Designing a nanobody against a cyanobacterial phosphopantetheinyl transferase

How does a binder cover oily and aromatic side chains while accommodating the charged ones among them? That is the problem on this phosphopantetheine-protein transferase from Cyanophyceae, where helices, loops and a strand meet. All structures and changes in binding here are predictions, not measurements.

The target sequence is: MSLDTKLASDEIKGLGIDLAYIPWMTKLVEGYDRETLKLLFTAKEIDCCQSSSYPHRDFTVCFATKEAVAKAFGTGITEDIEWNQIEAHLTQDKLTICLHGRANVLAKRATIYLWKARWWHWDEHVLVHALAI

The starting nanobody is: QVQLQESGGGLVQAGGSLRLSCAASGRSKWLLLMGWFRQAPGKEREFVAAILLSTDKENYADSVKGRFTISRDNAKNTVYLQMNSLKPEDTAVYYCAAFETREGFQPEMYWGQGTQVTVSS

Folding the sequences together gives this model.
């Protein structure tokens, strides 16, 4: 077990896990224009993924991160939380999470102060863990 | 699984209007994004319009802004494309597309079989 997944004395408020399939995400991101993709992804996510060596994999990590975070809240995405309010940042394989708007308000109400994320990739699949602390 | 059925296509003179409908049926409860694409003979399929079903936010290709409107009625499973001020360049097969995601299942992308729109001069 990695030491960076072992939390000190902090209370775990939630855990979300999501498995995603890169070819389906590829069809989405190749089909829709940038402004439509901004309904699901932030501009920063799109720019980072499109400049990546593996754009479709990284889009899949970003999408799976949004799903994992929603599950960690225990409610899923509702009409009051938009998908682009959950922003994933993937740099040199390190995954971090930034919440915006109502997603951020919800986290504060749930006393969530920190997000830890891990991800894995094999074949055409991505798995993301999001831990709310 | 989700099945998409387009309707409302046909022949219309330039300057005219058509309204396309896309009814989603089957077992899906979690459609996230629905949209319209079109493909003219010898050309690649191109984006036309999309609506995010959770917020009703819309987006349009530049070539159709101000002329086409995507909408849905209060039922979540049907979307419409109102096409006004039609031009011969709008002639194409129009396809409905839907992106589904639900907890515990991988996301899926669905396509309809298409409806022909022909705009004559």
């Amino acid at each position: 077990m990695s030491l960076d997944t072992k939390l000190a004395s902090d209370e775990i408020k939630g855990l979300g896990i999501d498995l995603a399939y890169i070819p389906w995400m590829t069809k989405l991101v190749e089909g829709y224009d940038r402004e439509t993709l901004k309904l699901l992804f932030t501009a920063k996510e799109i720019d980072c993924c499109q400049s990546s060596s593996y754009p479709h994999r990284d889009f899949t990590v970003c999408f799976a991160t949004k799903e994992a975070v929603a599950k960690a809240f225990g409610t899923g995405i509702t009409e009051d939380i938009e998908w682009n309010q959950i922003e994933a940042h993937l740099t040199q394989d390190k995954l971090t999470i930034c919440l915006h708007g109502r997603a951020n308000v919800l986290a504060k109400r749930a006393t969530i102060y920190l997000w830890k994320a891990r991800w894995w990739h094999w074949d055409e699949h991505v798995l993301v863990h999001a831990l709310a602390i | 699984q989700v099945q998409l059925q387009e309707s409302g296509g046909g022949l219309v003179q330039a300057g005219g209007s058509l309204r396309l409908s896309c009814a989603a049926s089957g077992r899906s409860k979690w459609l996230l994004l629905m949209g319209w694409f079109r493909q003219a003979p010898g050309k690649e399929r191109e984006f036309v319009a999309a609506i995010l079903l959770s917020t009703d936010k819309e987006n349009y290709a530049d070539s159709v802004k101000g002329r086409f409107t995507i909408s849905r009625d209060n039922a979540k499973n049907t979307v419409y494309l109102q096409m006004n001020s039609l031009k011969p360049e709008d002639t194409a097969v129009y396809y409905c597309a839907a992106f589904e995601t639900r907890e515990g299942f991988q996301p899926e992308m669905y396509w309809g079989q298409g409806t022909q729109v022909t705009v004559s001069s």

Numbering runs sequentially along each chain, without an antibody scheme. Mutations are always in the binder, and the residues they touch are the target's. Each design is compared with the working design, the best so far.

In CDR1, binder L32 rests against target L40, F63 and W83. Is it true that L to I at position 32 would impair recognition? No, predicted recognition improves, and this becomes the working design. Isoleucine keeps F63 and W83 but leaves L40, while binder T101 sits closer against E67. Branching nearer the backbone may suit this aromatic patch.

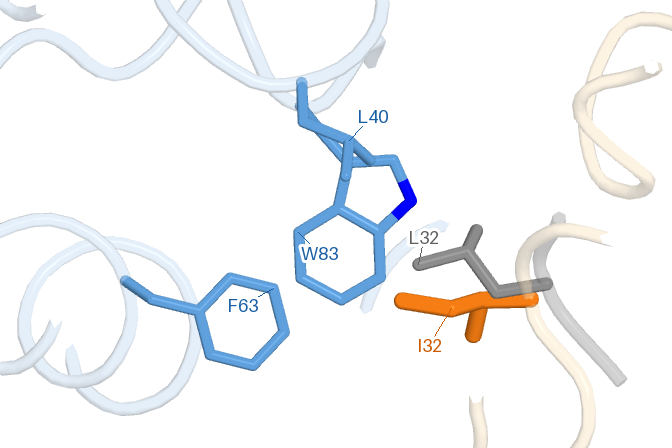
L to I at 32 near L40, F63 and W83, with the old side chain gray, the new orange and target residues blue. Here and below, any dashes link polar atoms that lie close in one sampled model; only those that persist from model to model count as bonds in the text.

In CDR3, binder F99 lies against M25, L28 and F63. What is your verdict on F to I at position 99? Strongly unfavourable: predicted binding falls, and no reliable pose emerges. Isoleucine is oily too, but probably cannot replace the broad ring.

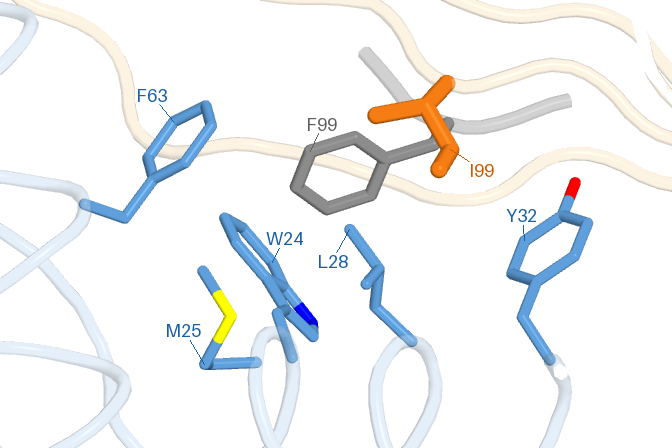
F to I at 99 near M25, L28 and F63.

In CDR2, binder N59 hydrogen-bonds to D33 and T36 and touches E35; E100 in CDR3 has no steady partner. Does N to K at position 59, with E to F at 100, outperform the working design? No, it is predicted to do far worse, with no dependable placement. Lysine may not reproduce the short amide's hydrogen bonds despite the nearby acids, though either mutation could be responsible.

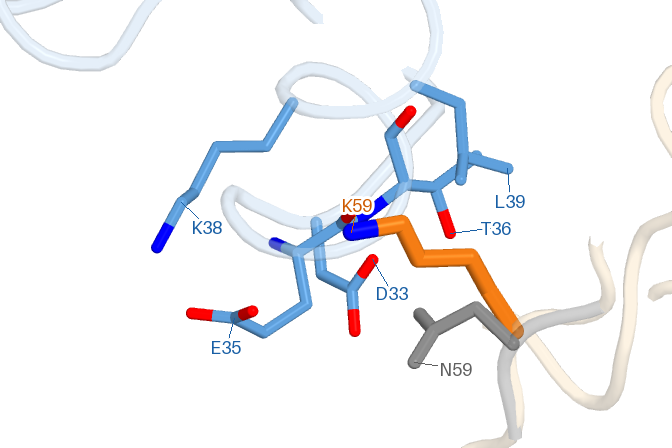
N to K at 59, overlaid near D33, E35 and T36.

Binder F99 covers M25, L28 and F63, while F105, also in CDR3, grazes L19. Do F to L at position 99 and F to G at 105 weaken or strengthen the grip? They greatly weaken the predicted grip, leaving the pose uncertain. A need for the ring at 99 would fit both substitutions there, but leucine is not tested alone.

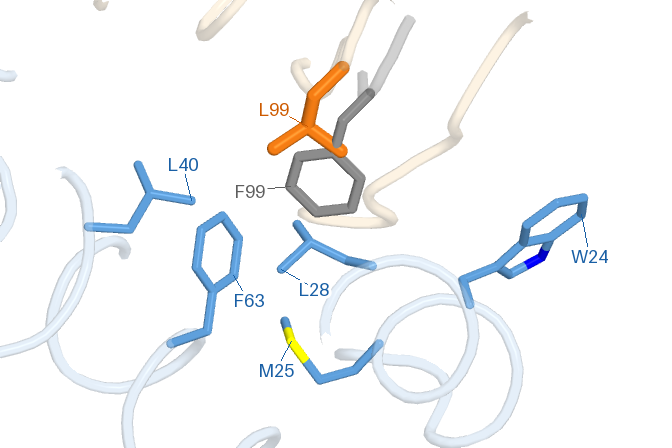
F to L at 99 near M25, L28 and F63.

Binder K57 in CDR2 touches L39 and forms a salt bridge with E82; E108 in CDR3 brushes W24. Would K to I at position 57, with E to F at 108, impair recognition? Yes, severely in the prediction, which finds no trustworthy pose. Isoleucine cannot pair with E82, a plausible cost that cannot be separated from the other mutation.

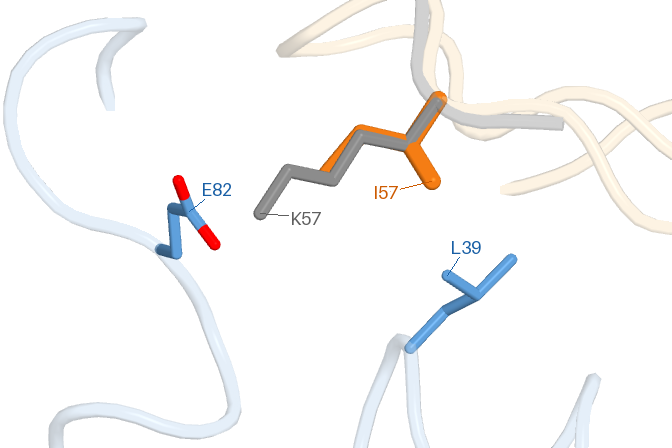
K to I at 57, overlaid near L39 and E82.

Binder F105 and Q106 only skim L19 and Y21, respectively. How would you judge F to G at position 105 with Q to G at 106? Favourable: predicted binding rises, and both are carried forward. G105 grazes L19 and W24, G106 makes a backbone-to-backbone hydrogen bond with L19, and binder F99 gains L40. Together, the flexible glycines may let the loop approach the target's strand.

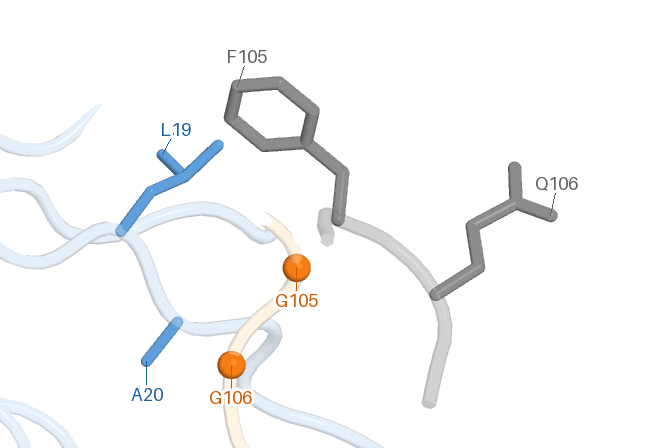
F to G at 105 and Q to G at 106, overlaid near L19 and A20.

Binder I32 contacts F63 and W83, while L53 in CDR2 has no lasting contact. Does I to L at position 32, with L to M at 53, beat the working design? No, its predicted binding is far weaker. L32 trades F63 for L40, and M53 finds no partner. Binder F99 moves from L40 and F63 to Y32, and T101 loses its hydrogen bond to E67. This fits the earlier preference for isoleucine, although methionine may contribute.

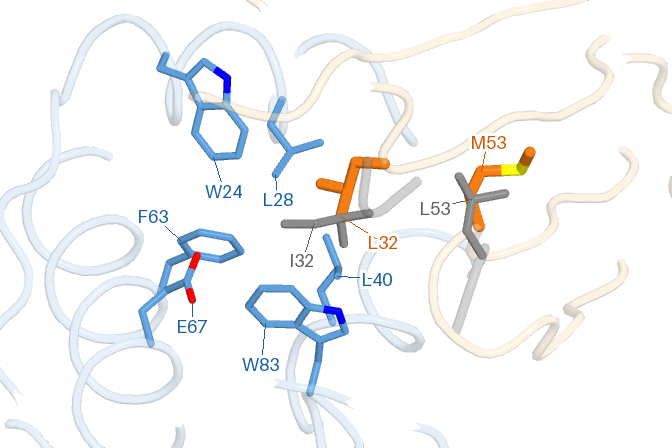
I to L at 32 and L to M at 53, with L40, F63, E67 and W83.

Binder A50 in CDR2 nestles against Y32 and T36. Does A to S at position 50 loosen or tighten the hold? It loosens the predicted hold sharply, and no credible pose remains. This snug spot probably has little tolerance for a polar group.

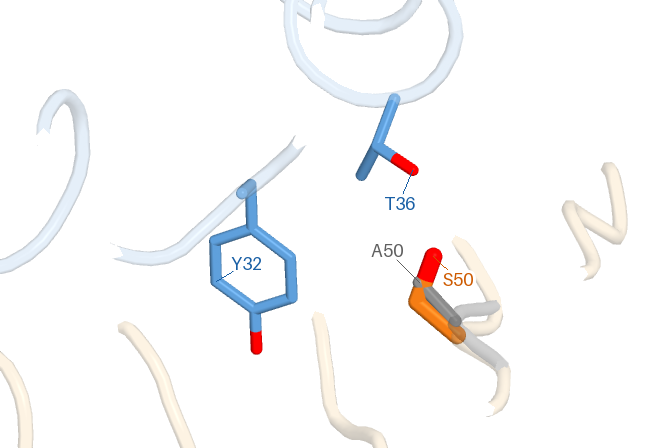
A to S at 50, overlaid near Y32 and T36.

Binder I32 sits against F63 and W83, and E103 in CDR3 has no regular partner. Is it true that I to L at position 32, with E to R at 103, would harm recognition? Yes, predicted recognition drops steeply, without a settled pose. Leucine may fit less well, but the charge reversal could also matter.

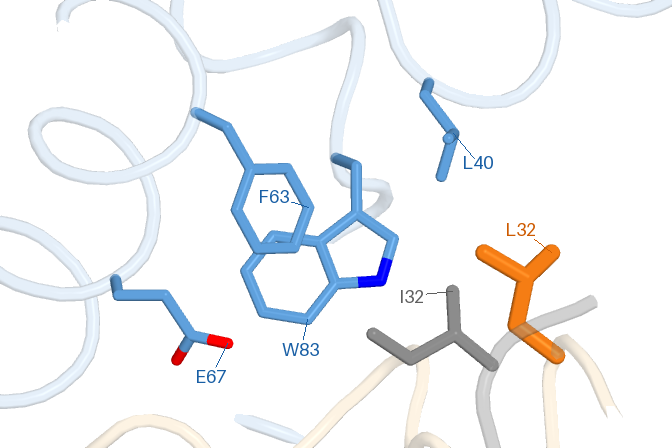
I to L at 32 near L40, F63 and W83.

In CDR3, binder T101 touches and hydrogen-bonds to E67, while P107 lies against A20 and F63. What is your verdict on T to L at position 101 with P to F at 107? Unfavourable: predicted binding declines and the binder sits differently. L101 has no steady contact, and F107 meets L19, A20 and H125. Losing the hydroxyl and adding a bulky ring may together displace the loop.

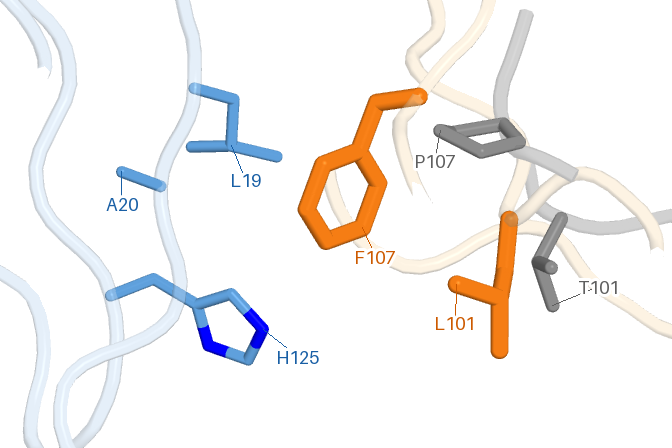
T to L at 101 and P to F at 107, overlaid near L19, A20 and H125.

With binder P107 still against A20 and F63, does P to F at position 107 alone outperform the working design? No, it falls far short in the prediction and has no reliable placement. Proline's compact shape and constrained backbone probably matter here. The contacts do not explain why adding leucine at 101 softened the loss.

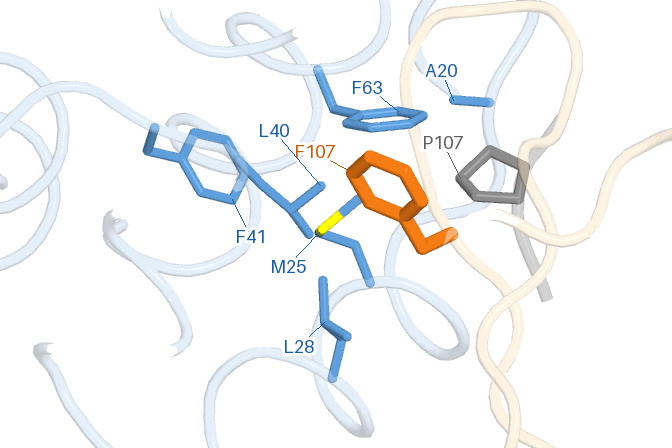
P to F at 107, overlaid near A20, L28 and F63.

Binder S54 in CDR2 brushes W83, and T101 hydrogen-bonds to E67. Do S to N at position 54 and T to L at 101 weaken or strengthen the grip? The predicted grip is much weaker, and the pose is unresolved. Leucine cannot hydrogen-bond to E67 through its side chain, a possible cause, though neither mutation is isolated.

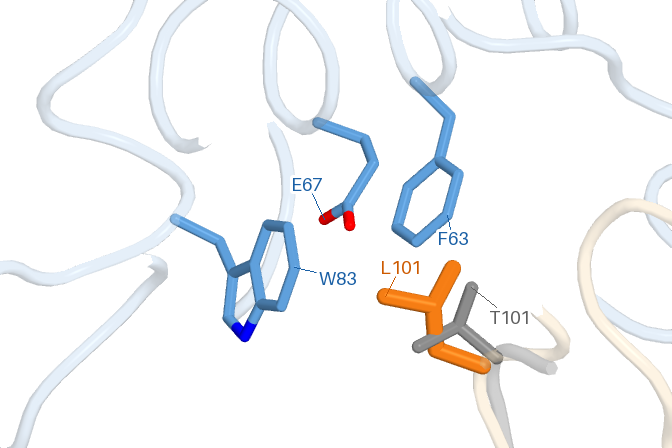
T to L at 101 near F63, E67 and W83.

Binder P107 touches A20 and F63, and M109 in CDR3 lies along K27, L28 and Y32. Would P to F at position 107, with M to P at 109, impair recognition? Yes, predicted recognition suffers greatly. In a different pose, F107 makes a backbone hydrogen bond with K71 and P109 just reaches I17. Phenylalanine is already costly alone, so this says little about proline at 109.

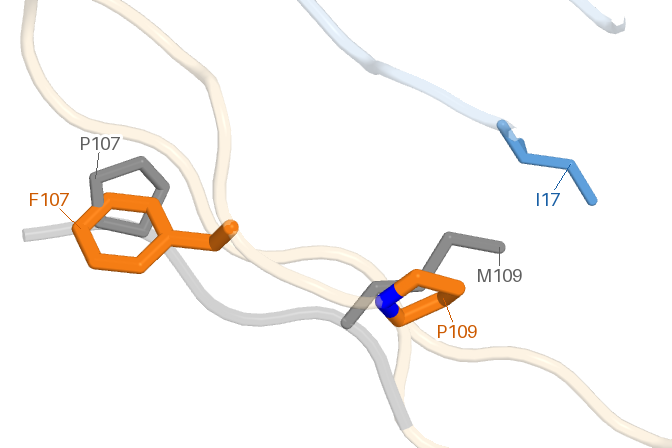
P to F at 107 and M to P at 109, overlaid near I17.

Binder I32 rests on F63 and W83, and S54 grazes W83. How would you judge I to L at position 32 with S to N at 54? Very unfavourable for predicted binding. L32 adds L40, N54 skims I77, T78, E79, I81 and W83, and binder G105 gains backbone hydrogen bonds with L19 and Y21. However, binder F99 loses L40 and T101 loses its bond to E67. That bond breaks in both well-defined reversions to leucine, suggesting that isoleucine supports it.

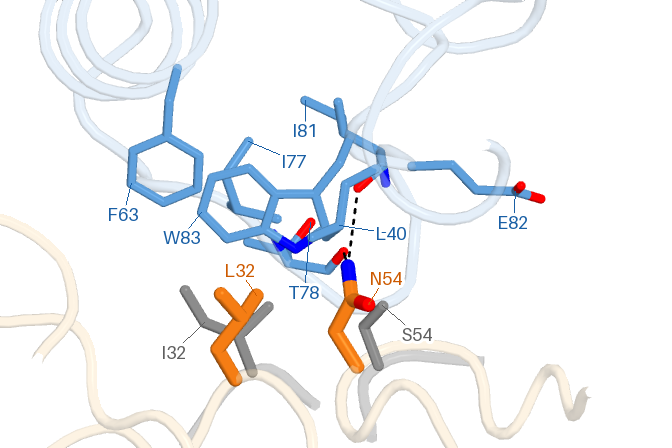
I to L at 32 and S to N at 54, with L40, F63, I77 and W83.

Binder E103 makes no steady contact with the target. Does E to R at position 103 alone beat the working design? No, it is predicted to be far worse, with no convincing pose. Contacts do not explain this; loop shape or overall charge may be involved. This mutation could therefore account for the earlier loss when paired with leucine at 32.

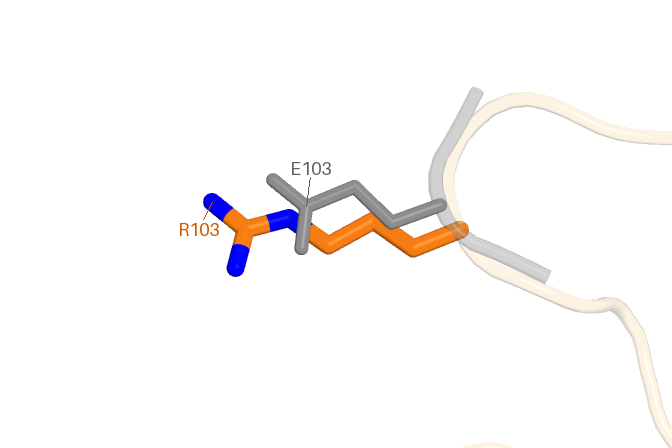
E to R at 103, with no target residue close enough to draw.

In CDR2, binder A50 meets Y32 and T36, and L52 touches L39. Do A to D at position 50 and L to Y at 52 loosen or tighten the hold? They loosen the predicted hold drastically, leaving no dependable pose. Aspartate probably suits this spot poorly, as serine did, and tyrosine may add crowding.

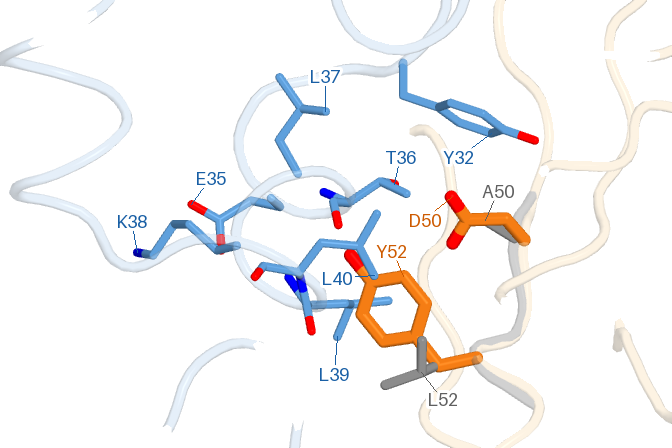
A to D at 50 and L to Y at 52, overlaid near Y32, T36 and L39.

Binder E58 in CDR2 has no stable contact, while M109 touches K27, L28 and Y32. Is it true that E to S at position 58, with M to P at 109, would impair recognition? No, predicted recognition improves, and both join the working design. S58 still has no partner, and P109 settles against W24 and K27. Binder L52 gains L40, F99 exchanges L40 and F63 for K27 and Y32, and G106 loses its bond with L19. Proline may stiffen the loop helpfully, but removing the charge at 58 could also contribute.

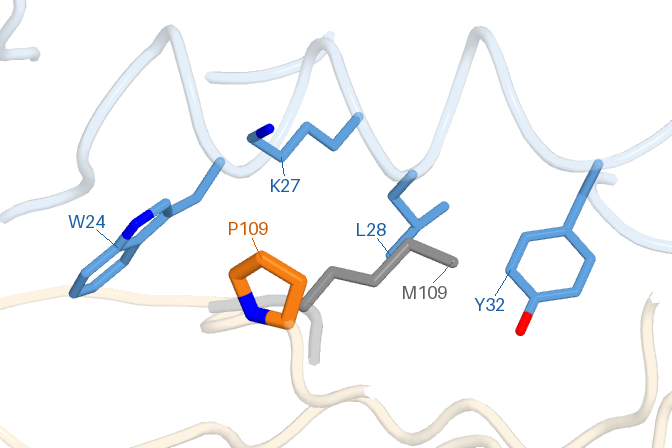
M to P at 109 near W24, K27, L28 and Y32.

Binder P107 now lies against M25, L28 and F63. What is your verdict on P to F at position 107 in this setting? Strongly unfavourable for predicted binding. The pose shifts and F107 merely brushes W24, while binder L52 loses L40 and W83 and F99 loses K27. Again, the larger ring seems unable to take proline's place.

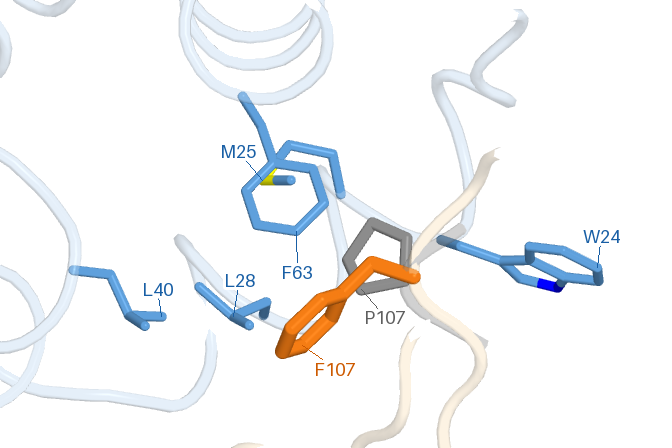
P to F at 107 near W24, M25, L28 and F63.

The best design overall carries I32, S58, G105, G106 and P109. It is predicted to bind far better than the start, with moderate confidence in its interface.

Its sequence is: QVQLQESGGGLVQAGGSLRLSCAASGRSKWLILMGWFRQAPGKEREFVAAILLSTDKSNYADSVKGRFTISRDNAKNTVYLQMNSLKPEDTAVYYCAAFETREGGGPEPYWGQGTQVTVSS

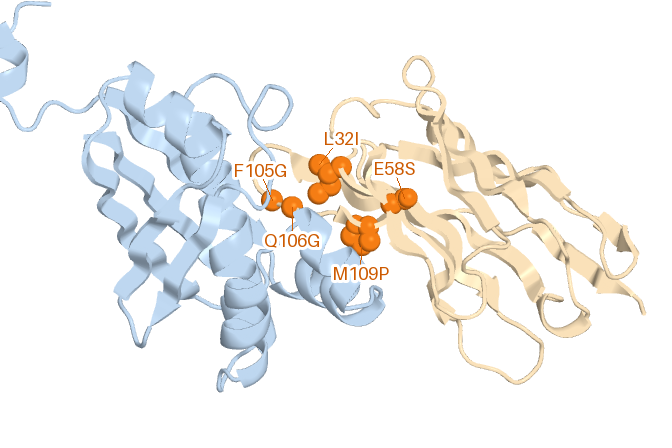
The final complex, with the target pale blue, the binder pale orange and side chains changed from the start as orange spheres.

For this target, the predictions favour closely fitted nonpolar side chains: binder I32 against F63 and W83, small A50 against Y32, aromatic F99 against K27, L28 and Y32, and compact P107 against M25, L28 and F63. Binder L33, F37 and F47, never varied, also surround target Y32, while L52 covers L39, L40 and W83.

The modelled polar anchors are binder K57 with E82, N59 with D33 and T36, and T101 with E67, each changed only alongside another mutation. Glycines at 105 and 106 are favoured together, and in the final model their backbones hydrogen-bond to L19 and Y21. Serine at 58 and proline at 109 are likewise supported as a pair. The predictions argue against leucine at 32, polarity at 50, aliphatic replacements at 99, phenylalanine at 107 and arginine at 103, even though that last position has no steady contact.